Engineer: How does a small helical binder grip a site made mostly of loops, where prolines and an exposed phenylalanine lie among arginines and bare backbone groups? It has to cover greasy surface while leaving polar groups with partners. The target is a c-type cytochrome from Hyphomicrobiales.

Target sequence: MTIVFSDVKTILDRIIGDWEVEHGRAPQLSTHSDNFGWSNRAQLLNSTARGRRLIQPEFVGSADASEANLIRVLTNGLPFVPRMPAGGPFLSDEEILTIKTWIESGAPE

Starting minibinder: QVVEDFYAFVDDVYLKSKEKAKSFSEFVNLIINAISKSKFKKKYKFVKDFLKDLKESAKASKGNVKAFEKRMQKKMNEYSKELYSLSEKELEQ

Predicted structure:
Amino acid sequence: MTIVFSDVKTILDRIIGDWEVEHGRAPQLSTHSDNFGWSNRAQLLNSTARGRRLIQPEFVGSADASEANLIRVLTNGLPFVPRMPAGGPFLSDEEILTIKTWIESGAPE
Amino acid sequence: QVVEDFYAFVDDVYLKSKEKAKSFSEFVNLIINAISKSKFKKKYKFVKDFLKDLKESAKASKGNVKAFEKRMQKKMNEYSKELYSLSEKELEQ
């Protein structure tokens, strides 16, 4: 079965909703200057956070999709960036694999 | 929120220091100095502990940038778990 953007959006929306329940507030997400979000496929593919592309174009359609910053932060974090969403709760391995597979397959609509 | 702002600040300092530094010592010192002079150091008790852990991680890395980066990734996760459970008042000195 082909993983499409709406599958990815559903996963990301759910974890942010769970985070808001656990923490009693909305997370402080990137502003317009960082162009951050996943309202649609184009926004997610062009998203940045603190100058980092979430999904670097070289990993779209690539066997190296696990190297995309989005996958790294959802899995373990980056050197000075904790695993996301910060403080938990976190995505399951299966949900992370779903997003990775979407990127690997060319990030289809 | 204070913790999100601190993390954004520290990551920005790390990225700029990595680009600028010509040695491991300079790299670590740029990060330490920026955090030590920051508004966060003046206001929040946990920043002193973070600086202590940063210095210890740098020593344990023995000049290896990748080892330092891996150690700091782990520390960021440890701090994230603790700090996101605290209110702003609990974080203040």

Analyst: The binder meets it mainly with helices 1 and 5, on either side of the target loop bearing Pro79, Phe80 and Pro82. However plausible, these structures and binding effects are computed, never measured.

Engineer: Each variant carries swaps in the binder and is compared with the incumbent, the best design so far. Take Glu69Ala/Met76Asn/Asn77Tyr. In helix 5, Glu69 touches target Pro79, Met76 covers Phe80 and Pro82, and Asn77 hydrogen-bonds to the target backbone at Asn76 and Arg83. Does this weaken binding?

Analyst: Yes, it is predicted to be far weaker. The binder's new Asn76 bonds to target Pro79's backbone but leaves Pro82, and Tyr77 rests on target Arg83 and Phe90 without the old bonds. Both losses may matter.

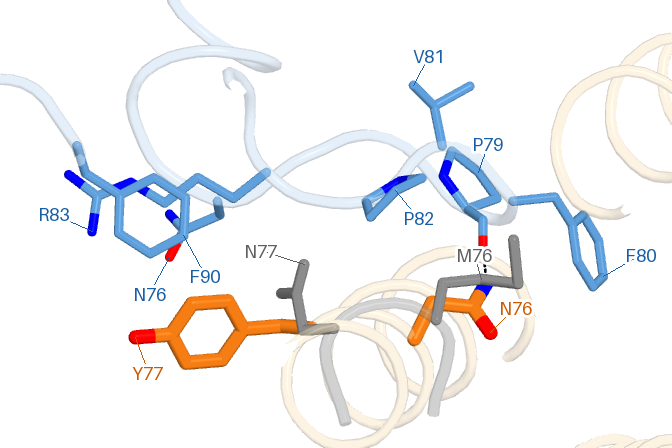
Met76Asn/Asn77Tyr near target Phe80, Pro82 and Arg83, with old side chains gray, new ones orange and target residues blue. Each close-up shows one of several predicted models, with close polar atoms joined by dashes; some don't hold up in repeat predictions, and the text doesn't count them.

Engineer: Next is Asp11Met/Glu69Ile/Ser80His. Asp11, in helix 1, forms salt bridges with target Arg50 and Arg52, Glu69 meets Pro79, and Ser80 bonds to target Gly87's backbone. Is binding preserved?

Analyst: No, predicted binding is greatly reduced. No reliable pose emerges, so contacts cannot explain it, though methionine cannot replace those salt bridges.

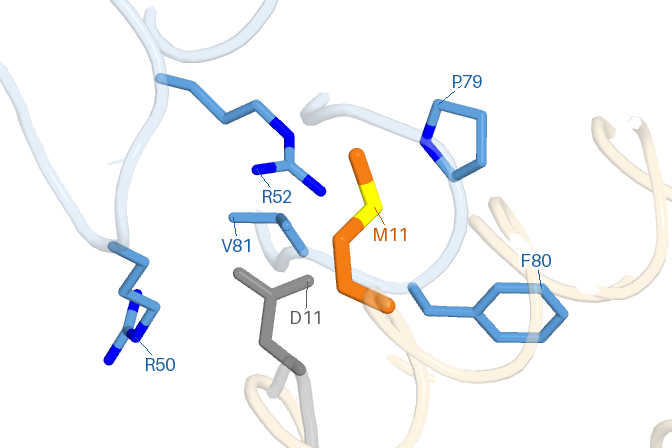
Asp11Met beside target Arg50, Arg52 and Val81.

Engineer: In Tyr7Ile/Tyr14Trp/Glu69Ala, helix 1's Tyr7 originally touches target Pro82, Tyr14 touches Pro79 and Phe80, and Glu69 touches Pro79. Would one expect poorer binding?

Analyst: Yes, weaker binding is expected. All three replacements keep their partners, but binder Phe68 loses target Phe80. The fit around that ring may be disturbed.

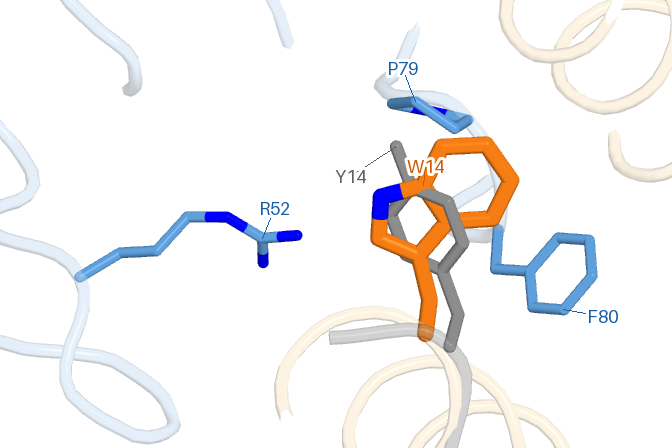
Tyr14Trp with target Arg52, Pro79 and Phe80.

Engineer: Consider Glu69Phe/Gln73Ala. Glu69 meets target Pro79, while Gln73 lies along the target from Asn76 to Pro79, with a backbone bond to the proline. Improvement or regression?

Analyst: A large predicted regression. Phe69 adds contact with target Phe80, but Ala73 only grazes the loop. The added ring apparently cannot make up for what is lost.

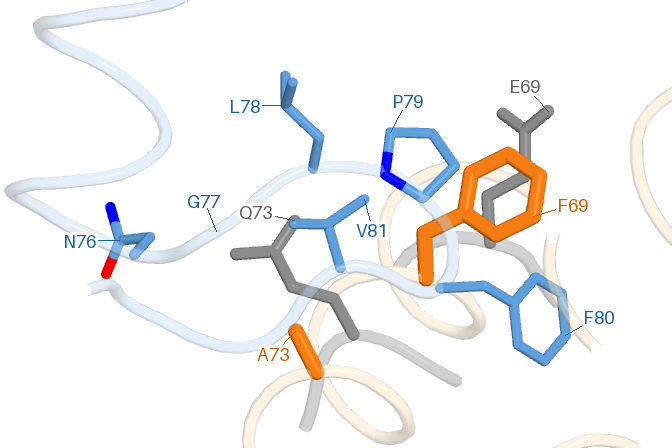
Glu69Phe/Gln73Ala along the target loop from Asn76 to Val81.

Engineer: Up, down or flat for Asp5Leu/Tyr14Trp/Glu69Ile? Asp5 hydrogen-bonds to target Gln28, and Tyr14 and Glu69 both meet target Pro79.

Analyst: Sharply down, by prediction. Leu5 cannot make that bond. Trp14 and Ile69 both touch target Pro79 and Phe80, but binder Ser80 loses Pro82 and Gly87, suggesting that helix 5 sits differently.

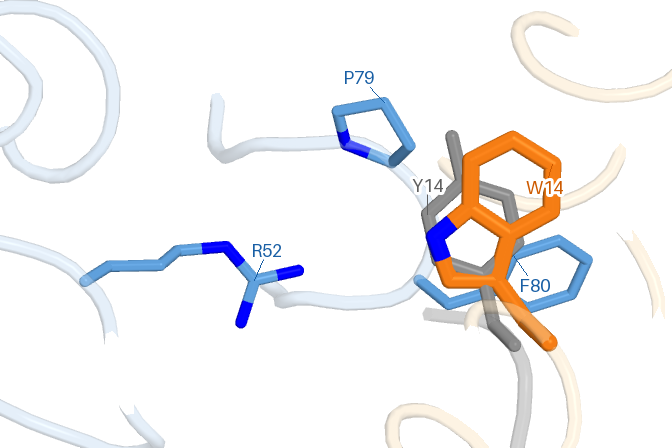
Tyr14Trp near target Pro79, Phe80 and Arg52.

Engineer: Suppose someone swaps in Leu15Ala/Glu69Leu, where Leu15 leans on target Arg52 and Glu69 on Pro79. Is that an upgrade?

Analyst: No, a large predicted downgrade. Ala15 makes no lasting contact, and Leu69 reaches target Phe80 as binder Ser80 again loses its partners. Every variant replacing Glu69 has lost so far, so the glutamate may matter beyond its modest contact, although it never changes alone.

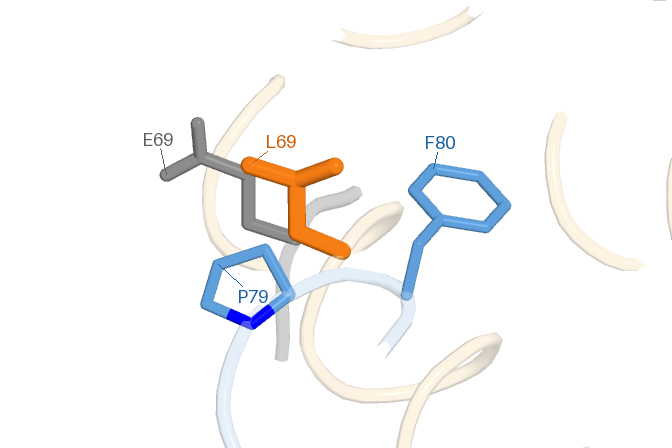
Glu69Leu beside target Pro79 and Phe80.

Engineer: What about Gln1Asn/Ile31Phe/Asn33Ser? Gln1 contacts target Arg25 and Gln28. In helix 2, Ile31 grazes target Phe80 and Asn33 has no steady partner. Is this a weaker binder?

Analyst: Not weaker, just equivalent in the predictions. Asn1 adds a hydrogen bond to target Arg25, Phe31 settles against Phe80, and Ser33 stays unengaged. These extra contacts bring no evident gain.

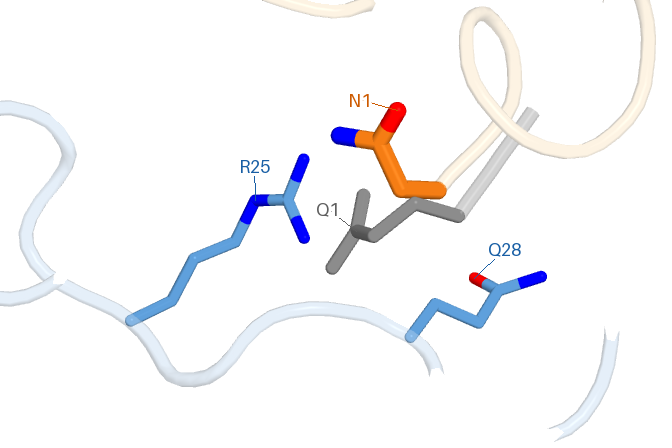
Gln1Asn with target Arg25 and Gln28.

Engineer: Asp5Ala/Asp11Asn replaces the acid bonded to target Gln28 and the one paired with Arg50 and Arg52. Is binding preserved?

Analyst: No, predicted binding is reduced. Ala5 loses its partner, while Asn11 trades salt bridges for hydrogen bonds to target Arg52 and Arg50's backbone. Binder Leu15 also leaves Arg52. Either swap could be responsible.

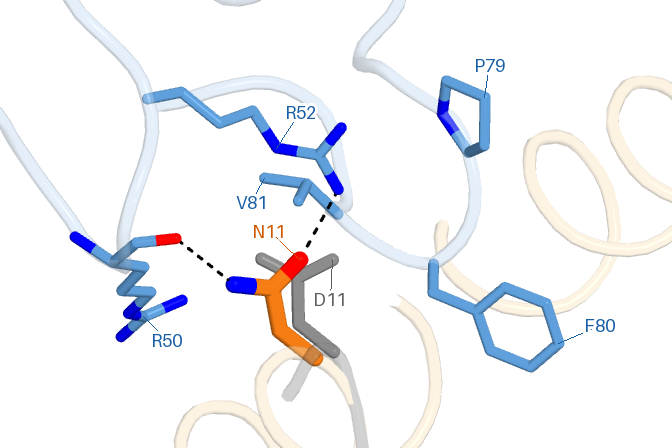
Asp11Asn beside target Arg50 and Arg52.

Engineer: With Glu69Lys/Met76Asp, the original side chains touch target Pro79 and the Phe80 and Pro82 pair, respectively. Should one anticipate weaker binding?

Analyst: Yes, far weaker binding is anticipated, and the pose is too uncertain to read. Burying aspartate against those nonpolar rings is probably costly, and lysine may suit this arginine-rich site poorly.

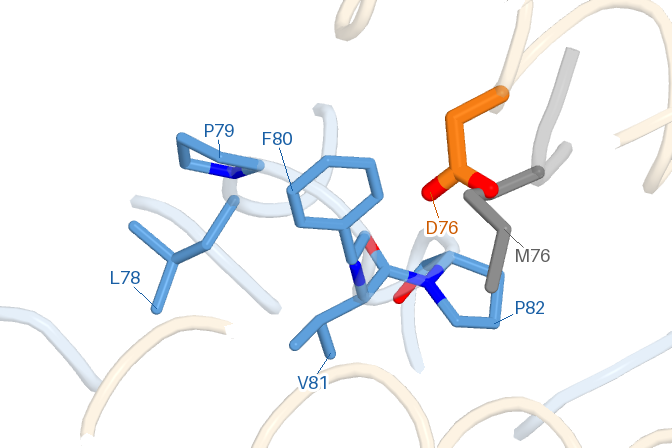
Met76Asp near target Phe80, Val81 and Pro82.

Engineer: Met72Gln/Gln73Phe changes a methionine against target Phe80 and the glutamine lining the loop from Asn76 to Pro79. Improvement or regression?

Analyst: A large regression in the model. Gln72 touches target Pro79 and Phe80, but is more polar company for them. Phe73 keeps part of the loop, losing target Asn76 and the backbone bond to Pro79. Both swaps may be chemical mismatches.

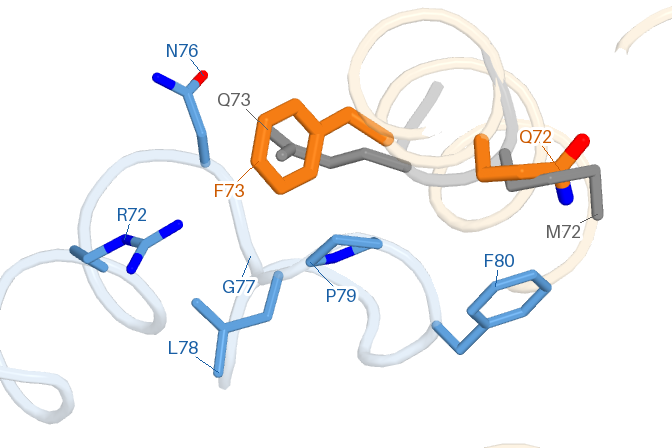
Met72Gln/Gln73Phe beside target Gly77, Leu78, Pro79 and Phe80.

Engineer: Up, down or flat for Gln1Glu/Leu15Ile/Tyr84Ile? Gln1 meets target Arg25 and Gln28, and Leu15 meets Arg52. Tyr84, late in helix 5, covers target Trp19, His23, Ala86 and Gly87.

Analyst: Flat, as predicted. Glu1 and Ile15 keep the old contacts. Ile84 retains only target Ala86 but gains a backbone bond to Arg25, and binder Ser85 bonds to target His23. This edge seems able to rearrange.

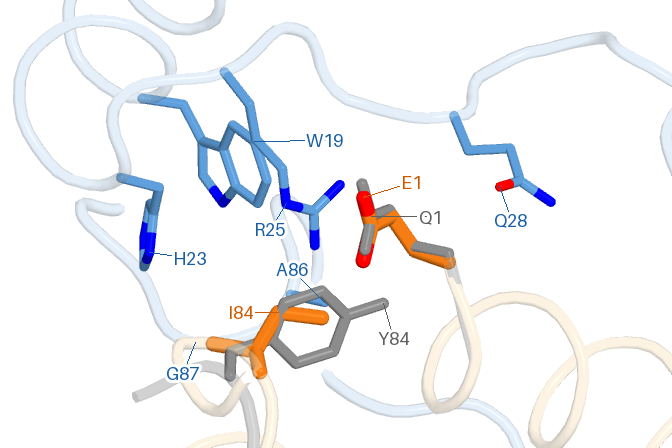
Gln1Glu/Tyr84Ile near target His23, Arg25, Gln28 and Ala86.

Engineer: Suppose we have Ile31Asn/Tyr84Phe, changing the residue that brushes target Phe80 and that same tyrosine by Trp19 and His23. An upgrade?

Analyst: More of a wash, computationally. Asn31 still only brushes the ring, and Phe84 keeps the tyrosine's partners, so the hydroxyl looks dispensable.

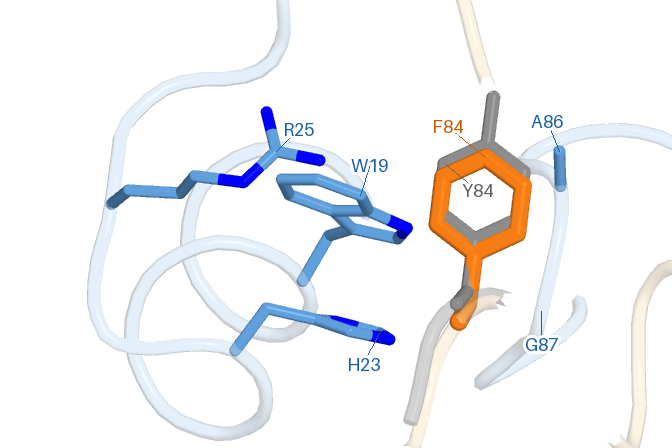
Tyr84Phe among target Trp19, His23, Ala86 and Gly87.

Engineer: Now Gln1Asn/Leu54Val/Glu82Met. Gln1 contacts target Arg25 and Gln28, Leu54 in helix 4 skims Phe80, and Glu82 in helix 5 has no steady partner. Does binding weaken?

Analyst: It is predicted to be stronger, in fact, and this becomes the incumbent. Asn1 bonds to target Arg25, while Val54 and Met82 make no lasting target contact. Binder Phe50 now reaches target Phe80, and binder Met76 reaches Val81. Since Gln1Asn also appears in a neutral variant, indirect repacking may contribute, but no swap is isolated.

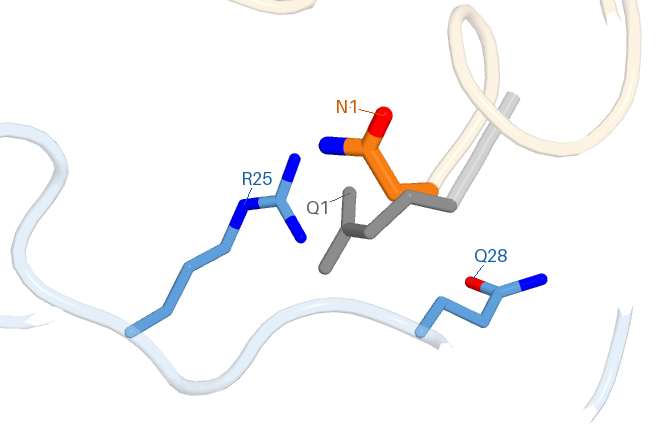
Gln1Asn next to target Arg25 and Gln28.

Engineer: On that background comes Asp11Asn/Tyr84Phe. Asp11 pairs with target Arg50 and Arg52, and Tyr84 covers the patch around His23. Is binding preserved?

Analyst: Preserved and improved, by prediction, so both swaps carry forward. Asn11 bonds to target Arg52 and Arg50's backbone while keeping Val81. Phe84 leaves target Trp19, which binder Glu4 picks up, and binder Ala8 and Tyr14 gain the arginines. The salt bridges seem replaceable. The earlier loss with Asp11Asn may reflect Asp5Ala or the different background.

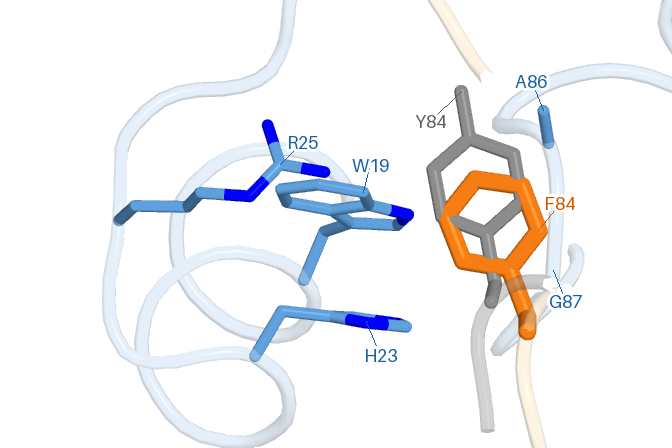
Tyr84Phe near target Trp19, His23, Ala86 and Gly87.

Engineer: Lys39Asp/Glu92Leu alters residues in helices 3 and 6, neither steadily touching the target. Would one anticipate poorer binding?

Analyst: No, comparable binding is anticipated, and the incumbent stays. The replacements also stay clear, which probably explains why their charges matter little.

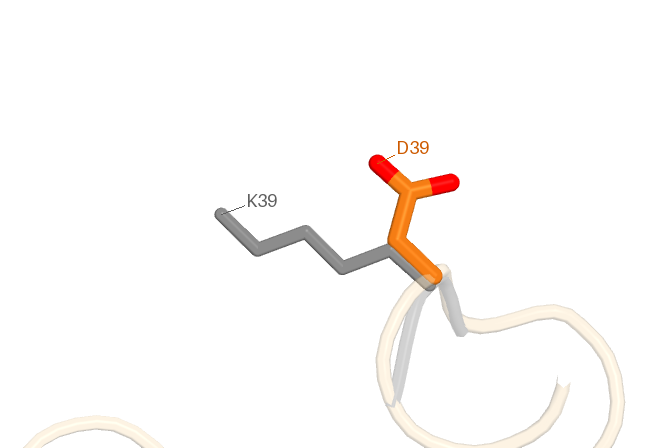
Lys39Asp, with no target residue near enough to draw.

Engineer: In Asn11Ile/Leu15Asp/Gln73Phe, Asn11 starts out bonded to target Arg50 and Arg52, Leu15 touches Gly51 and Arg52, and Gln73 lines Asn76 to Leu78. Improvement or regression?

Analyst: A large computed regression. Asp15 gains a salt bridge to target Arg52, but Ile11 cannot make the side-chain hydrogen bonds, and Phe73 loses target Leu78. The new charge pair apparently does not compensate.

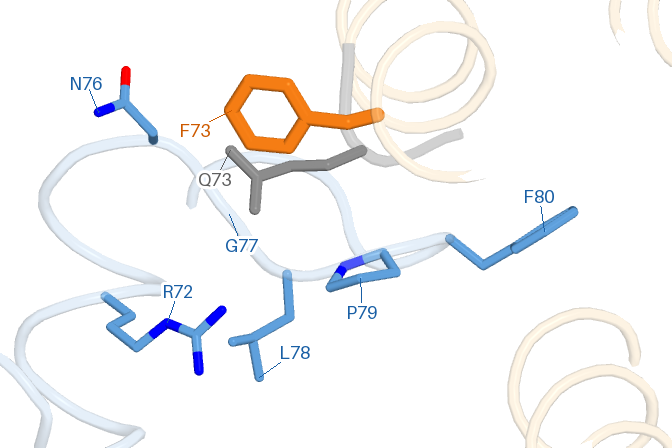
Gln73Phe beside target Asn76, Gly77 and Leu78.

Engineer: Up, down or flat for Ile31Thr/Met76Leu/Ser80Trp? Ile31 now rests on target Phe80, Met76 spans Phe80 to Pro82, and Ser80 touches Pro82 and bonds to Gly87.

Analyst: Far down, in the prediction. Thr31 only skims the ring, Leu76 misses target Val81, and Trp80 leaves Pro82 and bonds to Ala86's backbone instead. Helix 1 loses contacts too, so the bulky indole may wedge the partners apart.

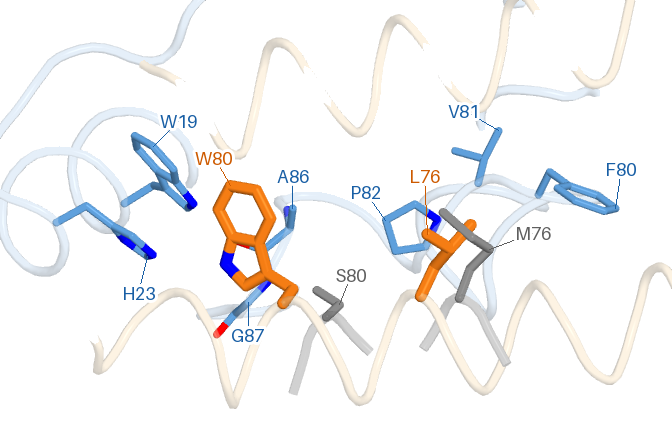
Met76Leu/Ser80Trp near target Phe80, Pro82, Ala86 and Gly87.

Engineer: Suppose someone swaps in Glu69Leu/Asn77Trp. Glu69 touches target Pro79, and Asn77 bonds to the target backbone at Asn76 and Arg83. An upgrade?

Analyst: No, a steep predicted downgrade. Leu69 adds target Phe80, and Trp77 touches the asparagine's partners without bonding to them. As with tyrosine, a ring here may leave backbone groups unsatisfied, though both variants also replace Glu69.

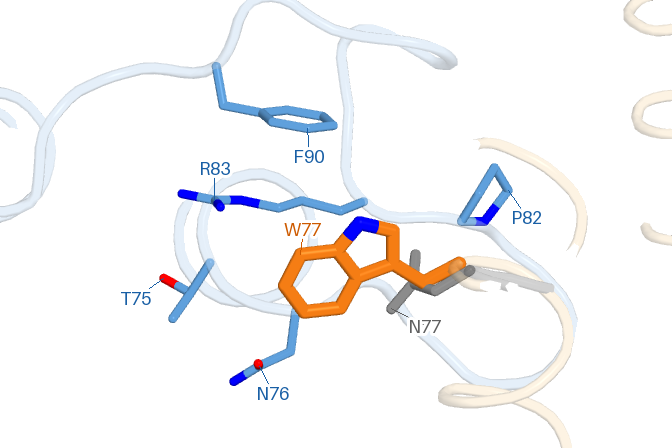
Asn77Trp with target Asn76, Arg83 and Phe90.

Engineer: Take Glu4Arg/Tyr7Phe/Gln73Asn. Glu4 forms a salt bridge with target Arg25 and contacts Trp19 and Gln28, Tyr7 touches Pro82 and Ala86, and Gln73 lines Asn76 to Leu78. Is this a weaker binder?

Analyst: Yes, much weaker by prediction. Arg4 bonds to the target backbone at Gln28 and Ser30 but loses the salt bridge, and binder Asn1 and Asp5 lose their bonds to target Arg25 and Gln28. Phe7 drops target Ala86. Asn73 gains hydrogen bonds along the loop, but repulsion between Arg4 and target Arg25 may outweigh them.

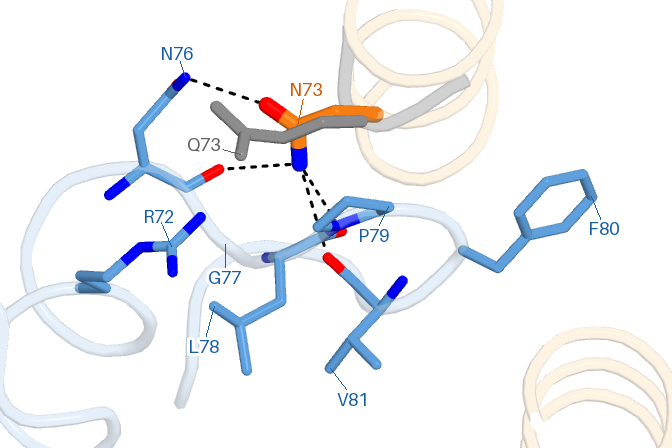
Gln73Asn along target Asn76, Leu78 and Val81.

Engineer: Which design comes out best?

Analyst: The one carrying Gln1Asn/Asp11Asn/Leu54Val/Glu82Met/Tyr84Phe. It is predicted to bind better than the start, with a confidently modelled interface.

Final sequence: NVVEDFYAFVNDVYLKSKEKAKSFSEFVNLIINAISKSKFKKKYKFVKDFLKDVKESAKASKGNVKAFEKRMQKKMNEYSKMLFSLSEKELEQ

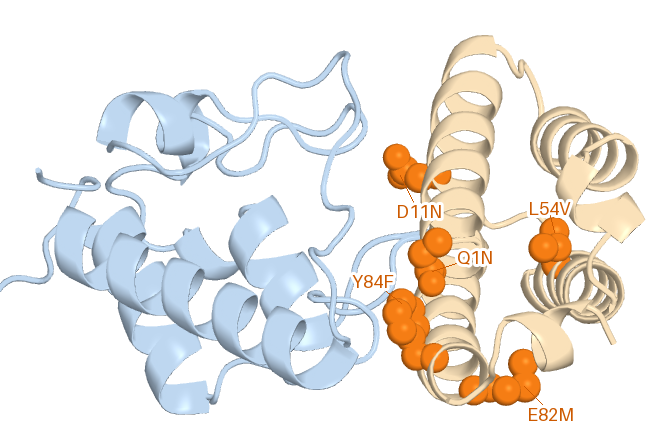
The whole final complex, with the target pale blue, the binder pale orange and side chains that differ from the start as orange spheres.

Engineer: So what does this target want from a binder?

Analyst: The predictions favor a nonpolar cradle for target Phe80, built from binder Val10, Tyr14, Ile31, Phe50, Phe68, Met72 and Met76, with Tyr7 against target Pro82. Around it they favor polar partners: binder Glu4 for target Arg25, Asp5 for Gln28, and Asn11 for Arg50 and Arg52, backed by a nonpolar residue at 15. Along helix 5 they favor keeping Glu69 and Gln73, with Asn77 and a small Ser80 bonding to target backbone. Binder positions 1, 31 and 84 are more forgiving.

Since the swaps come in groups, individual blame remains an inference. Still, the predictions argue against polar residues at binder 72 and 76, large rings at 73, 77 and 80, hydrophobic residues at 11 and 69, and positive charge at 4.